User: The target is peptide-methionine (R)-S-oxide reductase, an enzyme that repairs oxidized methionine. The site spans several strands and their surrounding loops, and the design is a helical minibinder of 86 residues.

Target: MTDTKTERQLTPEQYRVLRERGTERPGSSPLNHEKRPGEFECAGCGAELFDAHTKFESGTGWPSFWDTKPGAVTTTTDTSHGMVRTEFNCAKCGGHLGHVFNDGPGPTGLRYCTNGCALDFKPAAK

Starting binder: DEEEEIEEMEELIQEFMELIEGEDDALYEFMANFAYAMRRRNRRLWVQYERNLKGILEFISEKDRELRRLLRREIRLLRRLIRRNR

In silico complex, binder last:
């Protein structure tokens, strides 16, 4: 156990995504098809990131959400690969989560395109 | 017409994605998200996508001739779509 703010035990792919800013292969996360009510947490630190009601099917191969929990993420400009995109990260641990776009279907107009392996799903308890 | 041009764009994007699948996950991610934007017809964002396509063209190797050919076709078609919707 690390001292405080304990980083969770990460698989190599989770580490590559959360800590090395990698992108998981499209379609690889079972969370693409997760539709139950509940909450998505950062796999790196357990912070609450998304309510399941904000999840929608984008057809991209990555889990997509139209809003976050308040204050759950930070954003930065990503200029890699010749592109300008908005990266978003877990506000608590800094882990890379994905990119956010202004083309979402919900009331926010946003689409958080998220690496599923960076998330842990907690279904709503009875 | 616009619907035919959007369908043509989606086909070009799919062709590009097939060439890079398993090779460049970040570029694949961008193209998948671009296809989403085209399906949603969120036209106000198309200028941003054109800028990113041009940036990618400057970024990738000049030796990737097929990828560059597809990218130029995507840029030309998107520019036409943008002009149609001004």
């Amino acid at each position: 156990m690390t001292d405080t703010k304990t980083e969770r035990q990460l698989t190599p792919e989770q580490y590559r995504v959360l800590r090395e800013r990698g992108t998981e292969r499209p379609g690889s996360s079972p969370l693409n098809h997760e539709k139950r009510p509940g909450e998505f947490e950062c796999a790196g630190c357990g912070a609450e990131l998304f309510d399941a009601h904000t999840k929608f099917e984008s057809g991209t191969g990555w889990p997509s959400f139209w809003d976050t929990k308040p204050g759950a993420v930070t954003t930065t400009t990503d200029t890699s690969h010749g592109m300008v995109r908005t990266e978003f990260n877990c506000a608590k641990c800094g882990g890379h989560l994905g990119h956010v776009f202004n083309d979402g279907p919900g009331p926010t107009g946003l689409r958080y395109c998220t690496n599923g392996c960076a998330l842990d799903f907690k279904p709503a308890a009875k | 017409d616009e619907e035919e041009e959007i369908e043509e764009m989606e086909e070009l994007i799919q062709e590009f994605m097939e060439l890079i699948e398993g090779e460049d996950d970040a570029l694949y991610e961008f193209m998948a998200n671009f296809a989403y934007a085209m399906r949603r017809r969120n036209r106000r964002l198309w200028v941003q996508y054109e800028r990113n396509l041009k940036g990618i063209l400057e970024f990738i190797s000049e030796k990737d001739r097929e990828l560059r050919r597809l990218l130029r076709r995507e840029i030309r078609l998107l520019r036409r779509l943008i002009r149609r919707n001004r």

How should I read the outcomes?

Model: All structures and binding outcomes here come from computational prediction, and none from laboratory measurement. Each trial alters the best design so far and is compared with it.

User: The first trial is E23R+N33H+V47I. Binder Asn33, on helix 2, lies against target Phe101 and Arg111 and hydrogen-bonds to the arginine. Binder Glu23 and Val47 have no lasting contacts.

Model: Computed binding goes down, so the starting design stays. His33 keeps those contacts and adds target Cys113, but binder Asp25 and Glu29 stop packing against target Thr23. The larger ring may shift the helix.

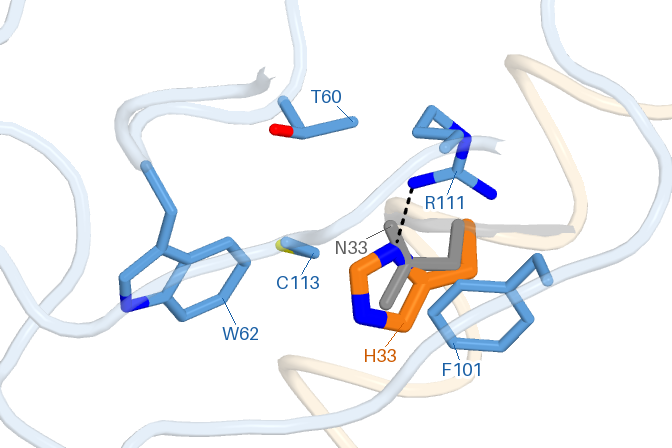
N33H near target Phe101, Arg111 and Cys113, with the old side chain gray, the new one orange and target residues blue. The close-ups each come from a single predicted structure, whose polar contacts are dashed; the discussion ignores those that don't recur across predictions.

User: What about E29M+L45F? Binder Glu29 hydrogen-bonds to target Thr23 and His99, touches Trp62 and forms a salt bridge with Arg85. Binder Leu45, on helix 3, meets target Asn102 and Asp103.

Model: This design is far superior by the score, and both changes carry forward. Met29 gives up the polar bonds and nestles against target Thr23, Trp62 and Cys113, while Phe45 keeps leucine's partners. Methionine plausibly suits this aromatic and sulfur-containing patch because it avoids the cost of burying a charge, though Phe45 may contribute too.

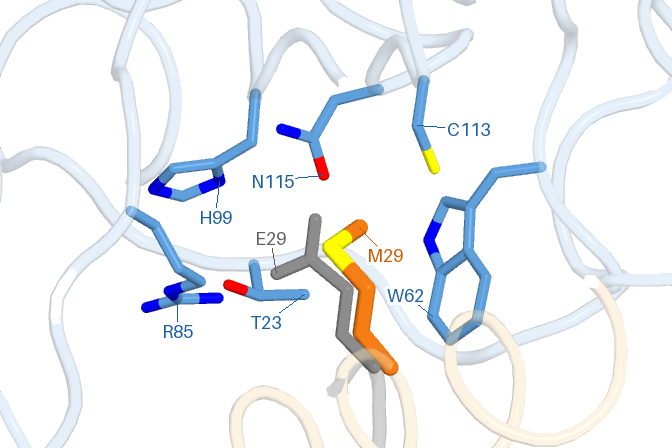
E29M among target Thr23, Trp62, Arg85, His99 and Cys113.

User: And E23I+N33H? Binder Glu23 is still free of the target, and Asn33 touches target Phe101 and bonds to Arg111.

Model: Computed binding drops sharply, and the pair is discarded. No reliable bound arrangement is predicted, so contacts cannot explain the loss. Histidine at 33 is the suspect shared with the first trial.

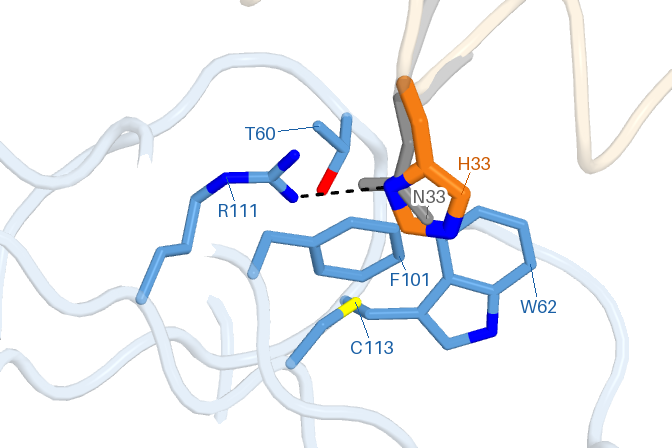
N33H beside target Trp62, Phe101 and Arg111.

User: How does F45I+Y49G+I56L fare? On the binder's helix 3, Phe45 meets target Asn102 and Asp103, Tyr49 grazes Phe101, Asp103 and Arg111, and Ile56 rests on Met83.

Model: It is superior by the score and becomes the best design so far. Ile45 keeps target Asp103, Gly49 makes no lasting contact, and Leu56 stays on Met83. Binder Asp24 and Leu27 now reach target His81, and binder Asn33 reaches Cys113. Shedding bulk may let the helices settle closer, but the credit belongs to the set.

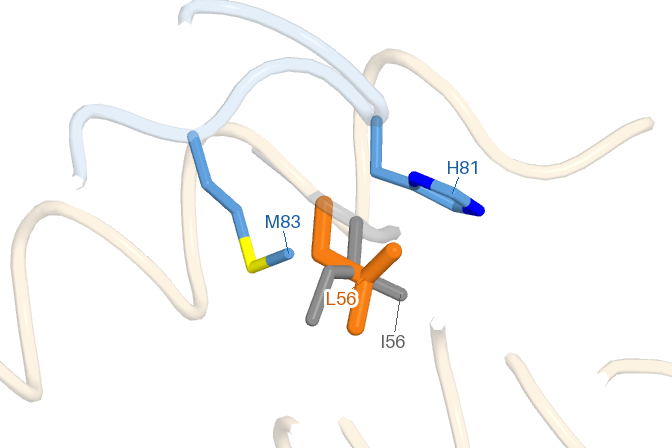
I56L next to target His81 and Met83.

User: Then there is F30Y+N33H. Binder Phe30 leans on target Met83, and Asn33 contacts Phe101, Arg111 and Cys113.

Model: The result is inferior by the score and is set aside. Tyr30 adds target Arg85, while His33 gains a hydrogen bond to Asp103 but loses Cys113. Histidine may fit this recess less snugly than asparagine.

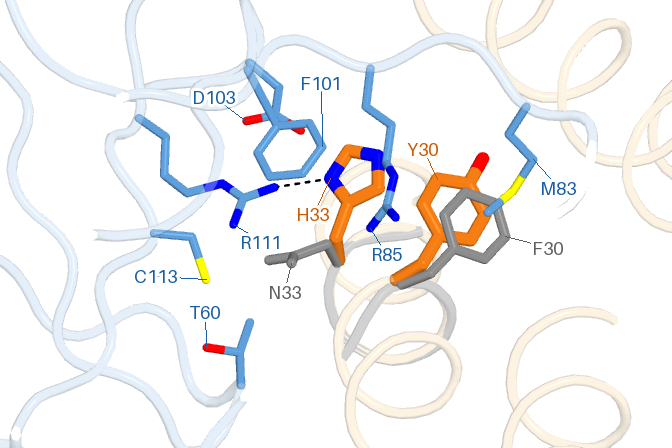
N33H and F30Y with target Met83, Arg85, Phe101, Asp103 and Arg111.

User: What happens with A26D+Y28A? Binder Ala26 only brushes target Thr23, His81 and Arg85, and Tyr28 lies against Pro26 and Trp62.

Model: Computed binding goes up, and both changes are kept. Asp26 hydrogen-bonds to target Thr23, touches His81 and forms a salt bridge with Arg85, despite the like charge of nearby Asp78. It probably gives Arg85 the acidic partner lost with E29M. Ala28 scarcely reaches target Trp62, which binder Ala32 now packs against.

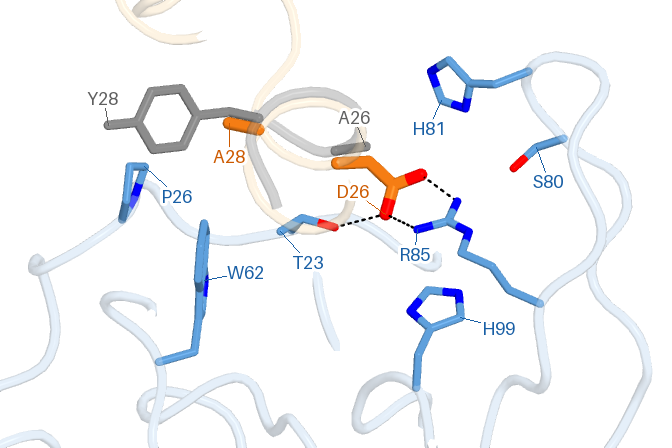
A26D and Y28A near target Thr23, Pro26, Trp62, His81 and Arg85.

User: Take A32T+N33W+F59N. Binder Ala32 sits on target Thr60 and Trp62, Asn33 bonds to Arg111, and Phe59 touches His81.

Model: By the score it is far inferior, so nothing is kept. Thr32 retains its partners and Asn59 adds target Gly82. Trp33 bonds to Asp103 but loses the Arg111 hydrogen bond and the Cys113 contact, suggesting that the indole is too bulky. Several binder contacts with target His81 also disappear.

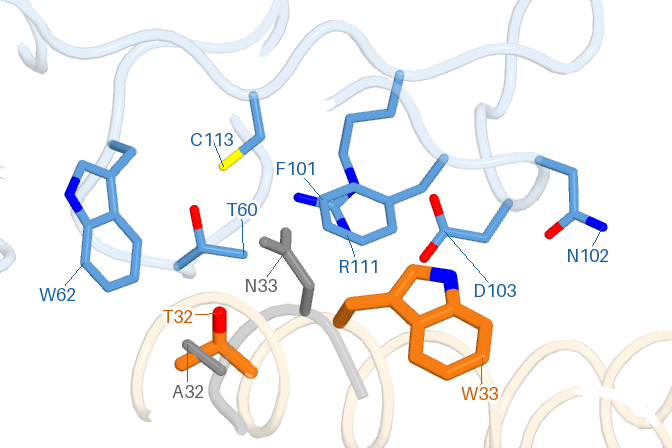
N33W and A32T among target Thr60, Trp62, Phe101, Asp103 and Arg111.

User: And N33W+L56A? Binder Asn33 has the same partners, and Leu56 covers target Met83.

Model: Here too computed binding falls a long way, and the changes are dropped. Trp33 again trades target Arg111 for Asp103 as its hydrogen-bond partner. Ala56 still touches Met83, but presumably buries less of it.

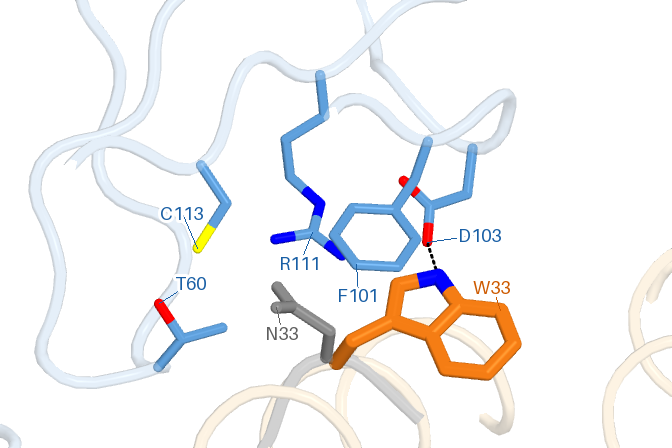
N33W beside target Phe101, Asp103, Arg111 and Cys113.

User: What does I45L+Q48L do? Binder Ile45 touches target Asp103, and Gln48 skims Val84.

Model: Computed binding is essentially unchanged, and the best design so far stands. Leu45 keeps target Asp103 and Leu48 finds no lasting partner, so these edge positions seem tolerant.

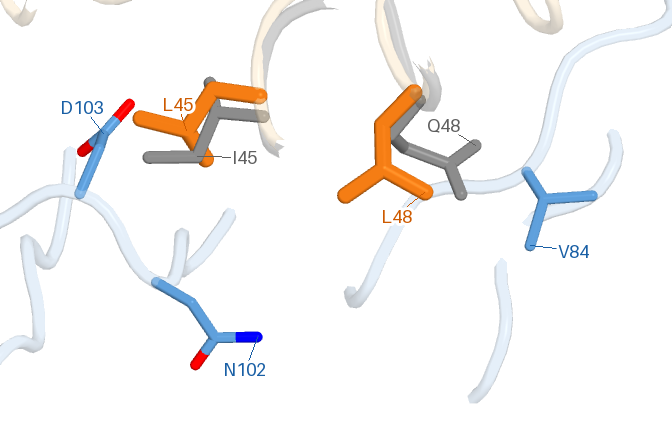
I45L and Q48L near target Val84, Asn102 and Asp103.

User: Consider F30M+N33D+A37I. Binder Phe30 rests on target Met83, Asn33 bonds to Arg111, and Ala37 just reaches Asp103.

Model: The score marks this as far inferior, and it is not kept. Met30 adds target His81 and Arg85, Ile37 presses on Asp103, and Asp33 forms a salt bridge with Arg111 while losing Cys113. That bridge may not repay the cost of burying a charge beside target Phe101.

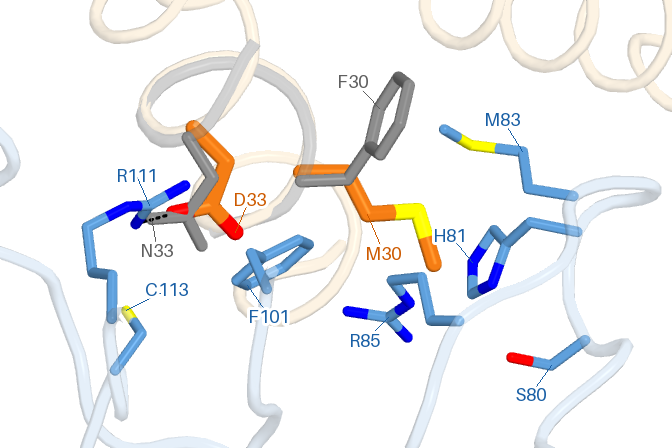
N33D and F30M with target His81, Met83, Arg85, Phe101 and Arg111.

User: How about F30V+L56M? Binder Phe30 and Leu56 both lie on target Met83.

Model: The score is about level, so the design stays as it is. Both replacements keep target Met83, and Val30 adds Arg85. This patch appears to accept hydrophobic side chains of different shapes.

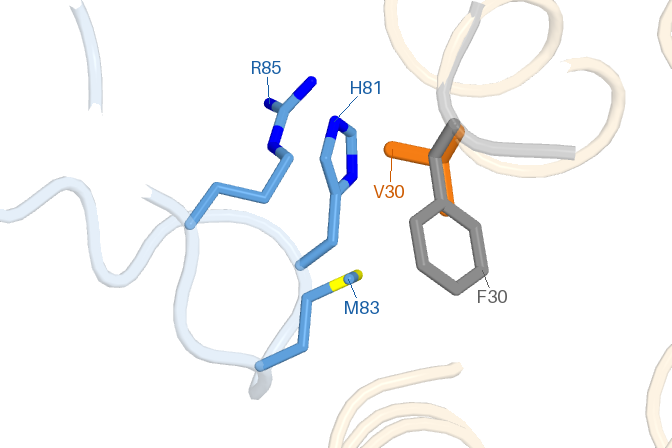
F30V near target His81, Met83 and Arg85.

User: And A32L+A37P? Binder Ala32 contacts target Thr60 and Trp62, while Ala37 hardly touches Asp103.

Model: Computed binding goes down steeply, and neither is adopted. Leu32 exchanges target Thr60 for Pro26, and Pro37 meets Asp103. Proline cannot donate a backbone hydrogen bond and may distort helix 2, while leucine may crowd the interface.

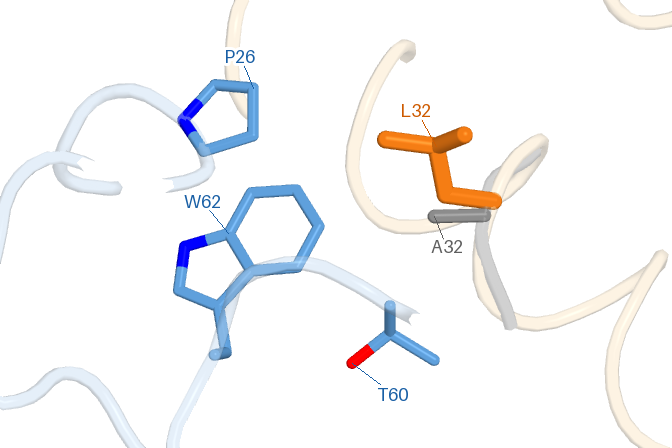
A32L beside target Pro26, Thr60 and Trp62.

User: What follows from D26N+Y36R? Binder Asp26 pairs with target Arg85, and Tyr36 lies across Phe56, Ser58, Asp103 and Arg111.

Model: The variant is much inferior by the score and is left behind. Asn26 hydrogen-bonds to target Thr23 and Arg85 but cannot form a salt bridge. Arg36 loses Phe56 and Asp103 and brings a positive charge close to target Arg111, so poorer charge matching is a likely cause.

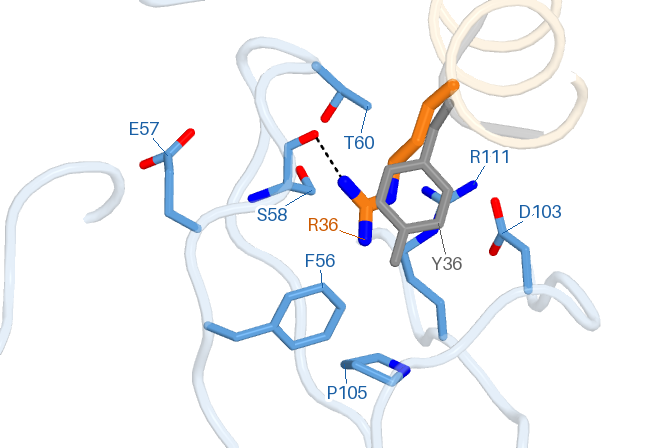
Y36R among target Phe56, Ser58, Asp103 and Arg111.

User: Now D24S+L56I. Binder Asp24, in a loop, hydrogen-bonds to target His81, and Leu56 sits on Met83.

Model: Computed binding declines, so both original residues stay. Ser24 only grazes target His81, whereas Ile56 still meets Met83. The lost hydrogen bond may matter, as may isoleucine's different branching.

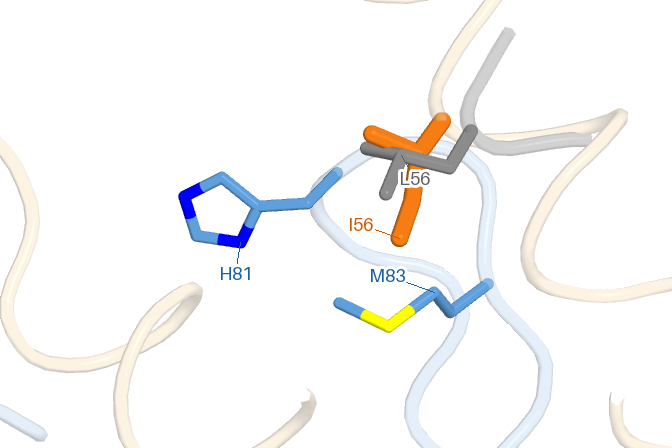
L56I next to target His81 and Met83.

User: What of D26E+Y36A? Binder Asp26 bonds to target Thr23 and Arg85, and Tyr36 spans Phe56, Ser58, Asp103 and Arg111.

Model: It comes out far inferior by the score and is dropped. Glu26 preserves the salt bridge but loses the hydrogen bond to target Thr23. Ala36 is too short to do more than brush the surface, and losing the ring's packing is probably costly.

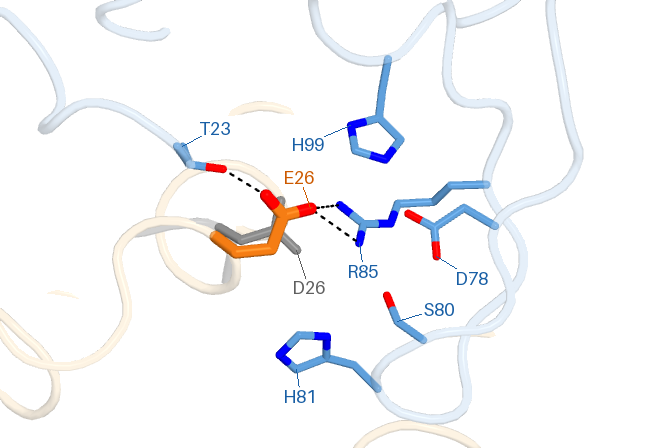
D26E near target Thr23, Asp78, His81 and Arg85.

User: And N33G+Y36F? Binder Asn33 contacts target Phe101, Arg111 and Cys113, and Tyr36 has the partners just named.

Model: Computed binding holds roughly steady, and the best design so far remains. Phe36 keeps all of tyrosine's partners, suggesting that the ring matters more than the hydroxyl. Gly33 makes little contact, while binder Phe30 now reaches target Phe101. Asparagine's hydrogen bond thus seems dispensable here, and the earlier trouble at 33 may reflect added bulk or charge.

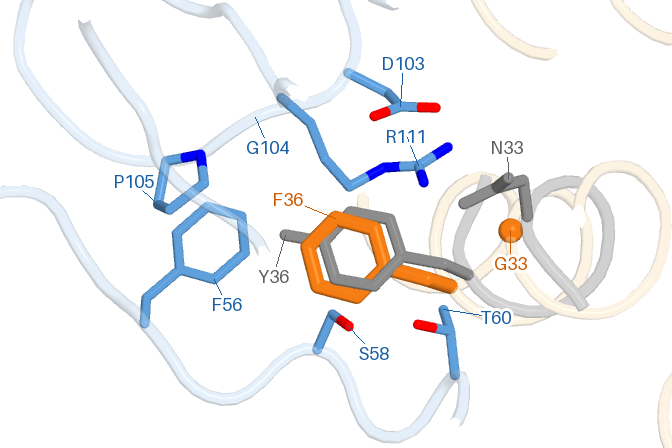
Y36F and N33G with target Phe56, Ser58, Asp103 and Arg111.

User: Take D26K+Y36H+L56E. Binder Asp26 pairs with target Arg85, Tyr36 lies against Phe56 and Arg111, and Leu56 covers Met83.

Model: Computed binding falls heavily, and none is kept. The predicted complex is too uncertain to read contacts from. On chemical grounds, lysine could repel target Arg85, glutamate would put charge on Met83, and histidine offers a smaller, more polar ring.

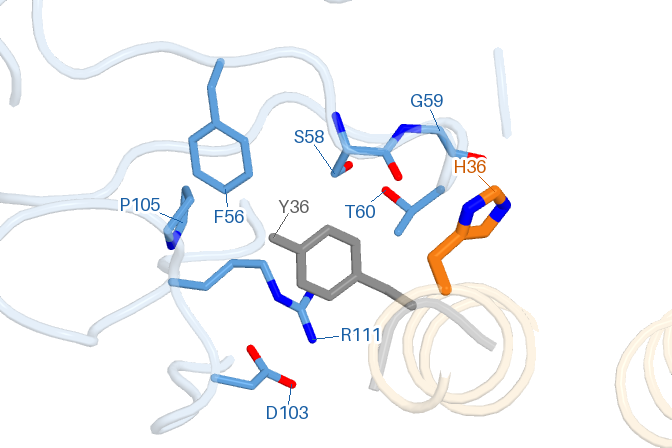
Y36H, laid onto the earlier design's pose, near target Phe56, Ser58, Asp103 and Arg111.

User: How does A32I+A37N do? Binder Ala32 sits on target Thr60 and Trp62, and Ala37 skims Asp103.

Model: It is inferior by the score and is not adopted. Ile32 adds target Pro26 and Asn37 hydrogen-bonds to Asp103, but binder Asn33 loses Cys113 and Tyr36 loses Phe56. Larger side chains may prop helix 2 away from the target.

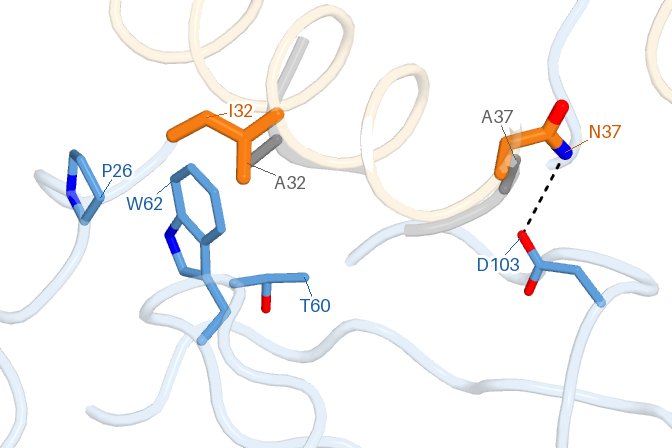
A32I and A37N with target Pro26, Thr60, Trp62 and Asp103.

User: Which design is best overall?

Model: The one carrying A26D+Y28A+E29M+L45I+Y49G+I56L. It is far superior to the start by the score, and its interface is predicted with confidence.

Final binder: DEEEEIEEMEELIQEFMELIEGEDDDLAMFMANFAYAMRRRNRRIWVQGERNLKGLLEFISEKDRELRRLLRREIRLLRRLIRRNR

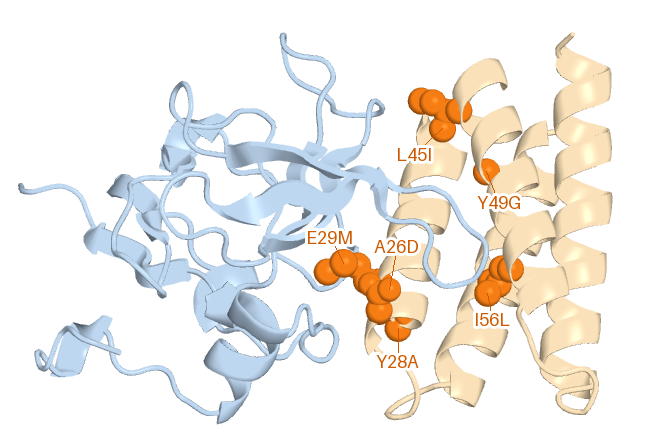
The whole final complex, with the target pale blue, the binder pale orange and side chains that differ from the start as orange spheres.

User: So what does this target want from a binder?

Model: Since the changes come in groups, each preference is an inference. Helix 2 carries most of the interface. The predictions favor methionine at binder position 29 against target Trp62 and Cys113, aspartate at 26 facing Arg85 and Thr23, and tyrosine or phenylalanine at 36 over Phe56 and Arg111. They also favor hydrophobic side chains at binder positions 30 and 56 around target Met83, and keeping binder Asp24 beside target His81.

Small residues appear to suit the close approach of helix 2: alanine at binder positions 32 and 37, and asparagine or glycine at 33. The predictions argue against bulky rings or negative charge at 33, positive charge at 26 or 36, and proline within that helix.